The target is the sulfur carrier protein ThiS from Hyphomicrobiales, a small protein that carries sulfur for making the thiazole part of thiamine.

Target sequence: MRMTVNGEARDTEVRTLAALWAAETAHLEPPSRRGFAIALNGEVVRAAHWDDTIIDEGDRVEIIRAVAGG

The binder is a nanobody, numbered here sequentially along its chain.

Starting binder sequence: QVQLQESGGGLVQAGGSLRLSCAASGNTLSSKKMGWYRQAPGKEREFVAAISRRGNTLYADSVKGRFTISRDNAKNTVYLQMNSLKPEDTAVYYCASHFSDYWGQGTQVTVSS

This is the structural model for those sequences.
Amino acid sequence: MRMTVNGEARDTEVRTLAALWAAETAHLEPPSRRGFAIALNGEVVRAAHWDDTIIDEGDRVEIIRAVAGG
Amino acid sequence: QVQLQESGGGLVQAGGSLRLSCAASGNTLSSKKMGWYRQAPGKEREFVAAISRRGNTLYADSVKGRFTISRDNAKNTVYLQMNSLKPEDTAVYYCASHFSDYWGQGTQVTVSS
């Protein structure tokens, strides 16, 4: 499945935003959803819904650390 | 802006079937990921099923093999076919798009023993 994460192309087999987030944050120990925001095709998805949000071919995902004051 | 209306709920005996509908107005659903959720009295709202814009599906373990989500883009409608219903399926069922702020009034499903 081809899609983009933060503007960069990905070829992945993960099926949910939660699995995508886990793959993109695997370098963190321990990983925590706290402090992250995800937008799917320009719409923010609350962390409680990452597990039930399917990703499709051609989806655009933005994974952002929540930085205070930005 | 999308307005969602759930329908098709009712009272049914255990082992029975119902089909819920989620009709959208204002915008098309064909470009949207859609989901069904349910909430029983005194419990937290829980995920039931989701369908992507390309037709990929995801189900909660408690409903796998019994419920089927589908979409008819020509009718701008998402369905939840519920088979082999159990009393624990009793809840108000809601549909949502991209898990946005809008949760309609829902449709009551009551499964009697």

Where does the binder sit? It covers a patch of the target with several characters. One side is acidic, with D56, E57 and D59 next to the greasy I54. Beside it lies a helix carrying H49 and D52, and beyond that a loop with E43, V44, V45 and R46. In the starting design, binder residues K33 and R53 meet the acidic side, Y37 and F99 meet the helix, and K32 pairs with E43.

How far can the answers below be trusted? The structures and the outcomes are all computed, not measured, so every statement about binding is a prediction.

## S52N

Could S52N weaken the interaction with the target? In the starting design, the first current lead, S52 lies in CDR2, packs against the target's I54 and hydrogen-bonds to its D56.

Yes, the mutant is predicted to bind worse, and the lead stays as it was. The model gives no reliable placement for N52, so its contacts cannot be read. Asparagine is also polar but larger, so space may be the problem.

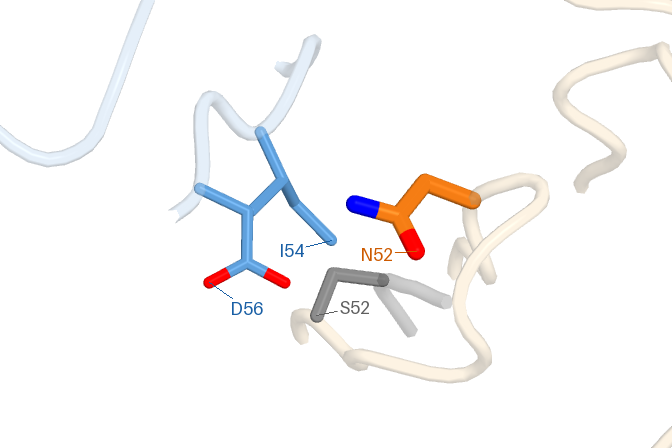
S52N, with the old side chain in gray, the new one in orange and the target's I54 and D56 in blue. Throughout, dashed lines are the polar contacts of just the one model drawn; a bond that most other predictions lack is treated as absent in the text.

## S52Y with S100K

Does pairing S52Y with S100K leave the binder holding the target better or worse than the current lead? S52 has the I54 and D56 contacts just described; S100, in CDR3, only grazes the target's R46.

Worse, by prediction, so neither substitution is kept. The modelled pose is again too uncertain to show new contacts. Tyrosine is much bulkier than serine, and K100 would bring positive charge towards R46, so either could contribute.

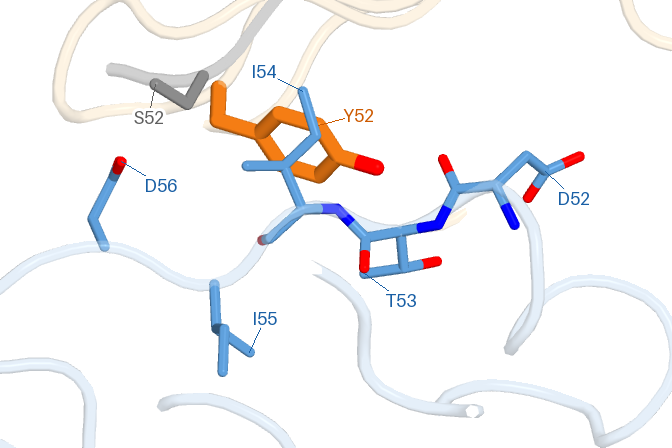
S52Y laid onto the earlier design's pose, near the target's D52, T53, I54, I55 and D56.

## R54Q

Does R54Q confer improved recognition of the target? R54, in CDR2, packs on the target's D56 and E57, and its side chain hydrogen-bonds to the backbone of E57.

Yes, recognition is predicted to improve, and R54Q becomes part of the current lead. Q54 keeps the bond to E57's backbone and the packing on D56, and its own backbone now hydrogen-bonds to D56. Binder residue K33 also comes to pack on the target's T53. A shorter, neutral side chain seems to be enough here.

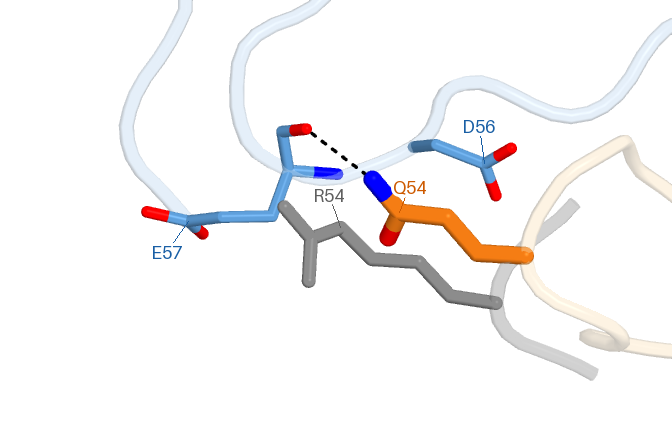
R54Q beside the target's D56 and E57.

## S52T with T57V

Is the mutant carrying S52T and T57V likely to gain or lose affinity for the target? S52 still touches the target's I54 and D56, while T57, also in CDR2, uses its backbone to hydrogen-bond to R15.

It is predicted to lose affinity, and by a large margin; the lead is unchanged. No trustworthy pose emerges for either new residue. Threonine is only slightly larger than serine, yet that may already be too much at 52. The pair cannot show how much T57V matters.

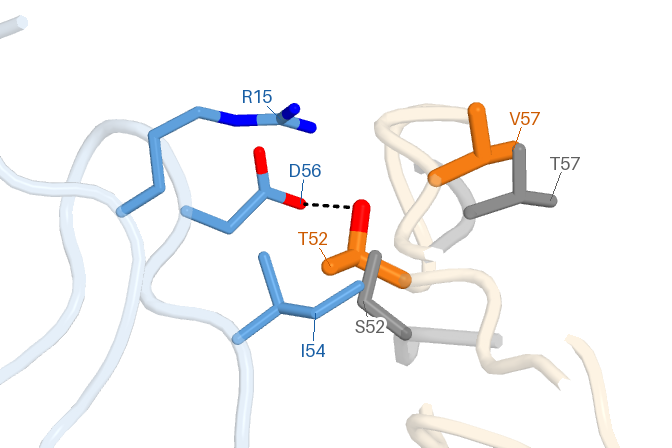
S52T and T57V near the target's R15, I54 and D56.

## H98Y with F99I

Would you expect H98Y and F99I together to loosen this binder's hold on the target? Both positions are in CDR3. In the current lead, H98 packs on the target's H49 and T53, and F99 makes only slight contact with E43 and V44.

No, the hold is predicted to tighten, and both substitutions join the lead. Y98 keeps its packing and adds a side-chain hydrogen bond to the backbone of D52. I99 now packs on E43 and V45. Both changes plausibly help, but they arrive together, so neither can claim the gain.

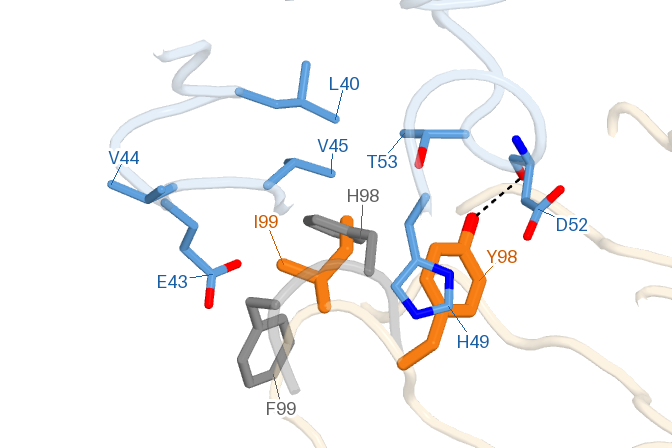
H98Y and F99I around the target's L40, E43, V44, V45, H49, D52 and T53.

## L58F with S100E

Could L58F and S100E weaken the interaction with the target? L58, in CDR2, packs on the target's D52 and I54; S100 lies close to E43 with little real contact.

Yes, the predicted loss is large, and neither change is carried forward. The new contacts cannot be read with confidence. Phenylalanine is bulkier than leucine, and E100 would set a negative charge near the negative E43; either may be to blame.

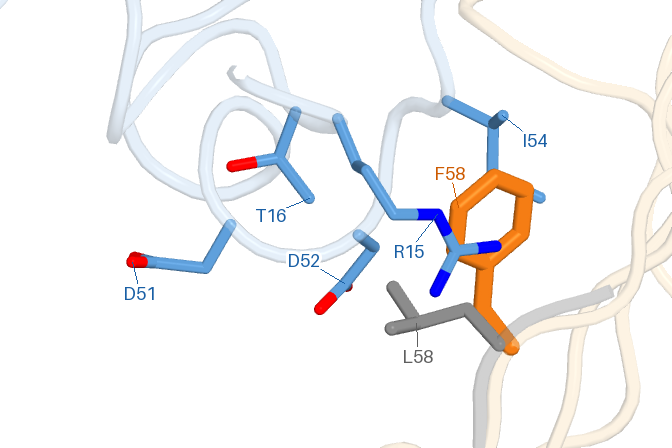
L58F laid onto the earlier design's pose, near the target's R15, T16, D51, D52 and I54.

## K33Y with Q54A

Do K33Y and Q54A leave the binder better or worse than the current lead? K33, in CDR1, packs on the target's L40 and T53, bonds to the backbone of I54 and forms salt bridges with D56 and D59. Q54 has the D56 and E57 contacts gained earlier.

Neither; predicted binding is about equal, and the lead stays. Y33 gives up the salt bridges but packs on L40 and hydrogen-bonds to D59. A54 keeps its D56 contacts and loses the bond to E57. The lysine's charge may therefore matter less than its contacts suggest, though one change could be masking the other.

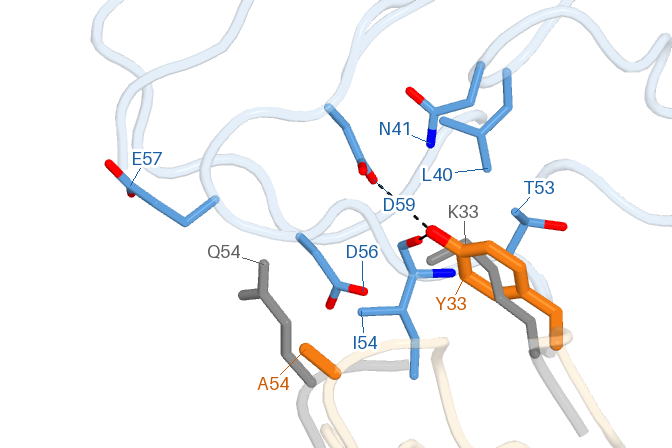
K33Y and Q54A near the target's L40, N41, T53, I54, D56, E57 and D59.

## D101L

Does D101L improve recognition of the target? D101, in CDR3, forms a salt bridge with the target's R46.

No, recognition is predicted to become far worse, so D101 stays. L101 scarcely meets R46. With only one substitution made, the likely reason is plain: leucine has no charge to offer the arginine.

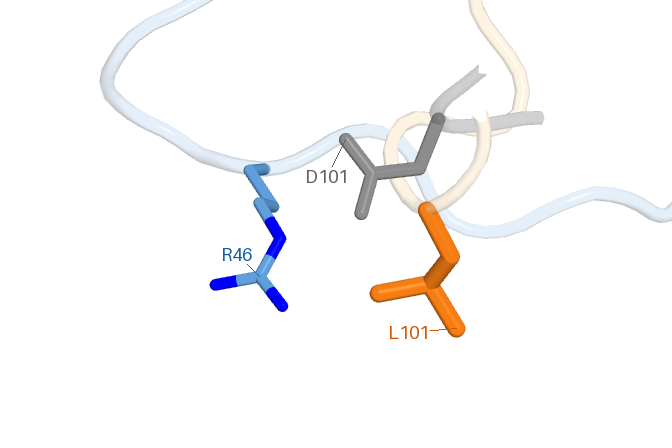
D101L beside the target's R46.

## L58A with Y98H

Is the mutant with L58A and Y98H likely to gain or lose affinity? L58 packs on the target's D52 and I54. Y98 packs on H49 and T53 and bonds to the backbone of D52.

It is predicted to lose much of its affinity, and the lead holds. The pose is unreliable, so the contacts give no direct explanation. Alanine offers less greasy surface than leucine, and histidine is a smaller aromatic than tyrosine; their shares cannot be separated.

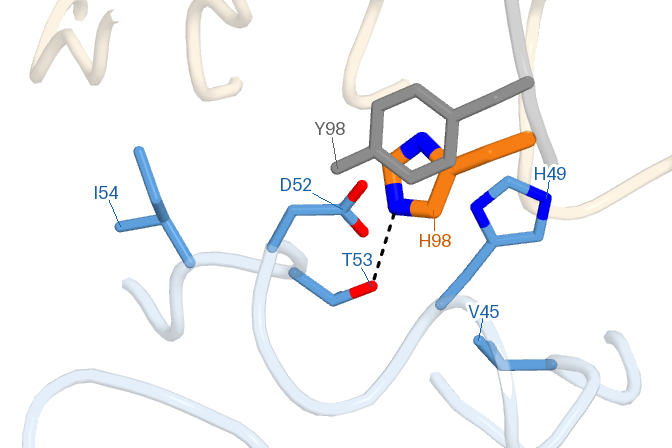
Y98H near the target's V45, H49, D52, T53 and I54.

## L58G with Y98V

Would L58G and Y98V loosen the binder's hold? The same two residues change, starting from the same contacts with D52, I54, H49 and T53 of the target.

Yes, the hold is predicted to loosen, and the lead remains. G58 just brushes I54. V98 still packs on H49 but loses the bond to D52's backbone. Binder residue K33 also shifts, giving up its salt bridge with D56 and its contacts with L40 and I54, while bonding to D52's backbone. Lost side-chain surface at both positions is a likely cause.

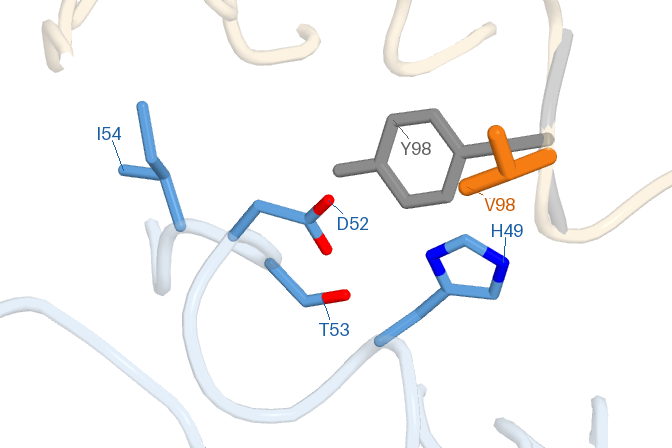
Y98V near the target's H49, D52, T53 and I54.

## N56G with I99T

Could N56G and I99T weaken the interaction? N56, in CDR2, hydrogen-bonds to the target's D56, and I99 packs on E43 and V45.

Yes, and the predicted drop is large; both original residues stay. G56 has no side chain to reach D56 and only skims I54. T99 hardly contacts E43, and binder residue Y98 stops packing on H49. Loss of a polar contact and of greasy packing would fit the result.

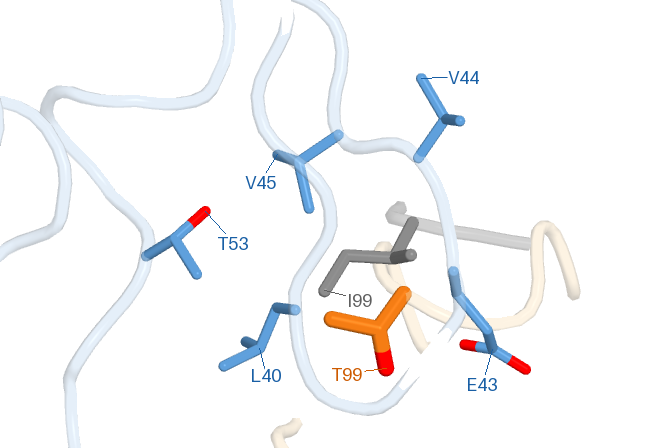
I99T near the target's L40, E43, V44, V45 and T53.

## N56D with Y98G

Does the mutant with N56D and Y98G bind better or worse than the current lead? N56 bonds to the target's D56, while Y98 contacts H49, T53 and D52.

Far worse, by prediction, and nothing is carried forward. The model does not settle on a dependable pose. An aspartate at 56 would put negative charge near D56, and glycine removes the tyrosine's whole aromatic side chain. Both are plausible faults.

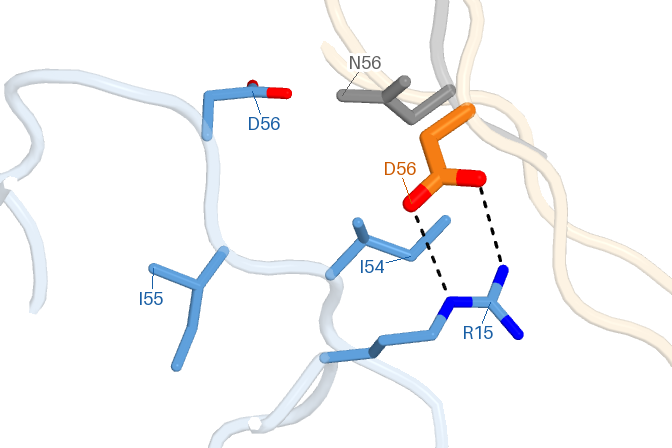
N56D near the target's R15, I54, I55 and D56.

## L29I with K33D

Do L29I and K33D confer improved recognition? L29, in CDR1, has no lasting contact with the target. K33 packs on L40 and T53, bonds to I54's backbone and pairs with D56 and D59.

Yes, recognition is predicted to improve greatly, and both substitutions enter the lead. This is surprising, because D33 now sits near the like-charged D56, and I29 still touches nothing. However, binder residue R53 gains a salt bridge with D56, packs on it and bonds to I54's backbone. R53 may be taking over the lysine's role, but the contacts do not fully explain so large a gain or divide it between the two changes.

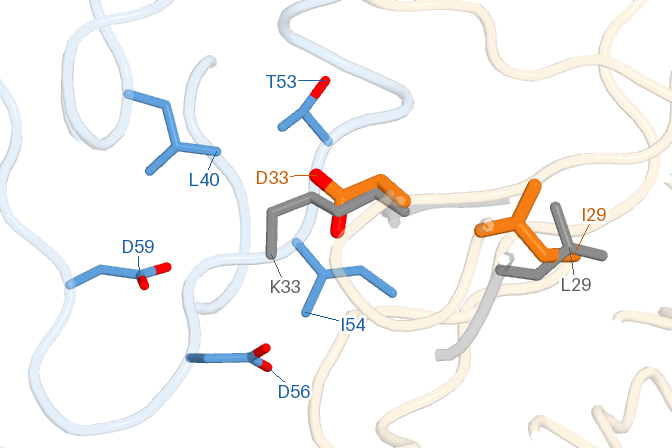
K33D and L29I near the target's L40, T53, I54, D56 and D59.

## R53P

Is the R53P mutant likely to gain or lose affinity? In the new lead, R53 in CDR2 forms salt bridges with the target's D56 and D59, packs on D56, and hydrogen-bonds to D56 through its backbone and to I54's backbone through its side chain.

It is predicted to lose a great deal, and R53 stays. P53 has no dependable pose, but proline carries no positive charge to answer the two aspartates, which probably explains the drop.

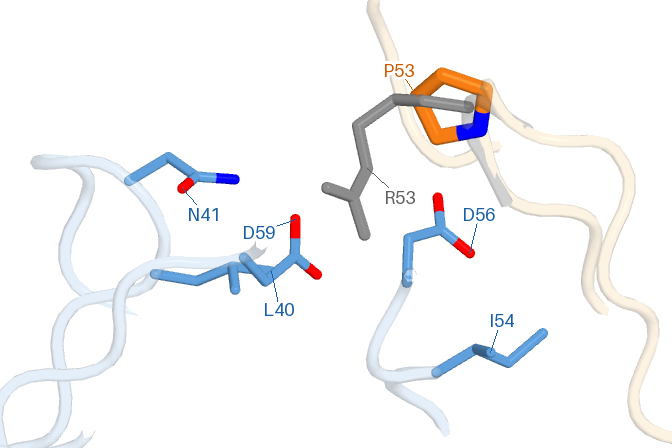
R53P laid onto the earlier design's pose, near the target's L40, N41, I54, D56 and D59.

## I51R with I99Y

Would I51R and I99Y loosen the hold on the target? I51, in CDR2, has slight contact with the target's I54; I99 packs on E43 and V45.

Yes, the hold is predicted to loosen badly, and the lead is unchanged. R51 adds no real contact, and Y99 keeps V45 but loses E43. Binder residue R53 also loses its hydrogen bonds to I54 and D56 and its packing on D56, which probably costs the most. Why R53 shifts is unclear.

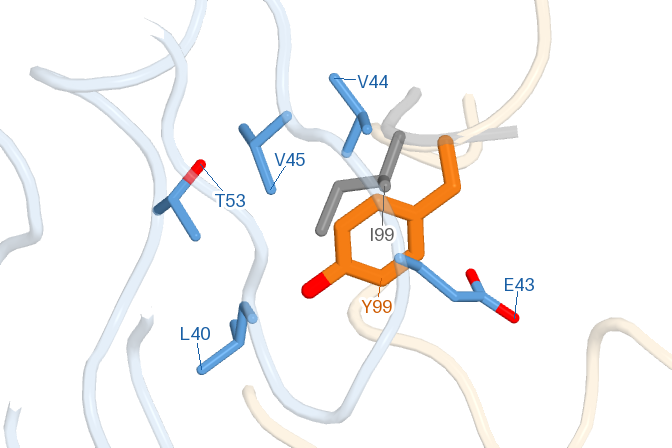
I99Y near the target's L40, E43, V44, V45 and T53.

## S52L with I99S

Could S52L and I99S weaken the interaction? S52 packs on the target's I54 and bonds to D56, and I99 packs on E43 and V45.

Yes, strongly, by prediction; neither change is adopted. No reliable contacts can be read. Leucine cannot make serine's hydrogen bond, and serine is a poor replacement for isoleucine's greasy surface, so the pair seems to put each chemistry in the wrong place.

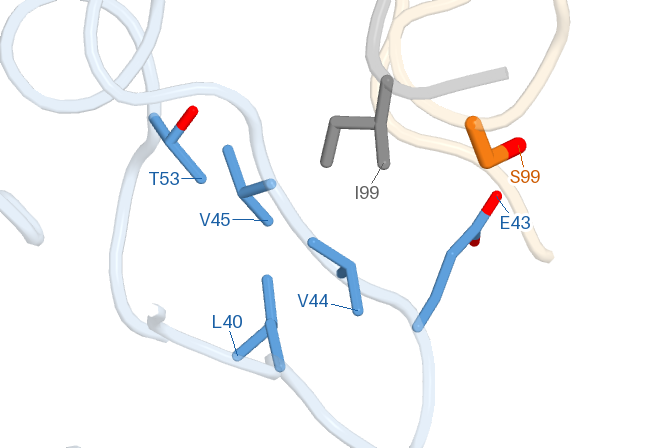
I99S laid onto the earlier design's pose, near the target's L40, E43, V44, V45 and T53.

## T57E with L58Y

Do T57E and L58Y leave the binder better or worse than the current lead? T57 bonds to the target's R15 through its backbone, and L58 now packs on T16, D52 and I54.

Far worse, by prediction, so the lead stands. The pose is not dependable. Tyrosine is bulkier than leucine and may not fit; the contribution of E57 remains open.

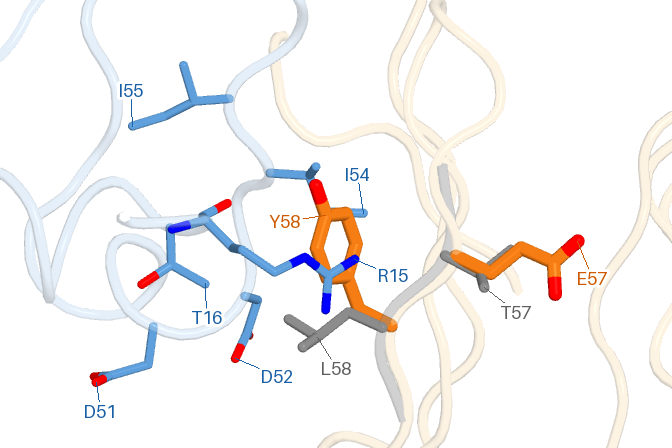
L58Y and T57E laid onto the earlier design's pose, near the target's R15, T16, D51, D52, I54 and I55.

## Which design comes out best?

The overall best is the lead that carries R54Q, H98Y, F99I, L29I and K33D, predicted to bind far better than the starting design.

Final binder sequence: QVQLQESGGGLVQAGGSLRLSCAASGNTISSKDMGWYRQAPGKEREFVAAISRQGNTLYADSVKGRFTISRDNAKNTVYLQMNSLKPEDTAVYYCASYISDYWGQGTQVTVSS

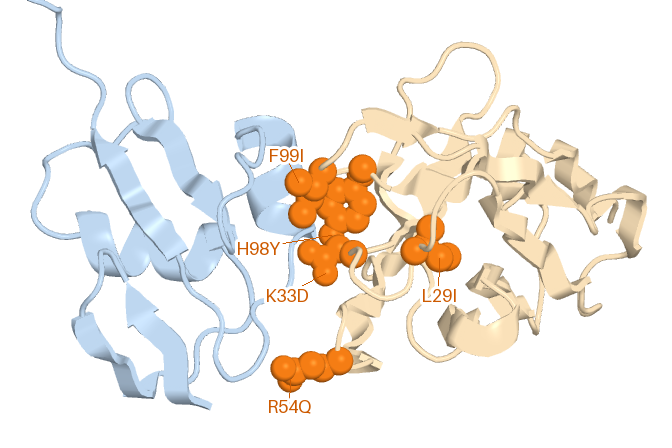
The whole final complex, with the target in pale blue, the binder in pale orange and the side chains that differ from the start as orange spheres.

## What does this target want from a binder?

The predictions favor, above all, charges that answer the target's own. A positive side chain at 53 meets D56 and D59, and a negative one at 101 meets R46. These are the clearest lessons, since each residue was replaced alone and the predicted loss was large.

What belongs between those anchors? Serine suits 52: asparagine alone is predicted to be worse, and the larger residues tried in pairs also fail. Leucine suits 58, where both smaller and bulkier replacements do badly, though always alongside another change. At 98, tyrosine offers aromatic packing on H49 and a bond to D52's backbone. At 99, isoleucine packs on E43 and V45, while threonine, serine and tyrosine all sit in losing pairs. Asparagine at 56 is worth keeping for its bond to D56, with the same caution.

Where is there freedom? At 54, glutamine is favored over arginine, and alanine appears tolerable. At 33, the lysine is not essential, but aspartate's benefit is tied to L29I and should not be read as a general taste for acid near D56.

What should be avoided? Losing the charge at 53 or 101, adding bulk at 52, and trimming the greasy or aromatic contacts at 58, 98 and 99. Extra charge at 100 also looks risky, although it was only tried in pairs.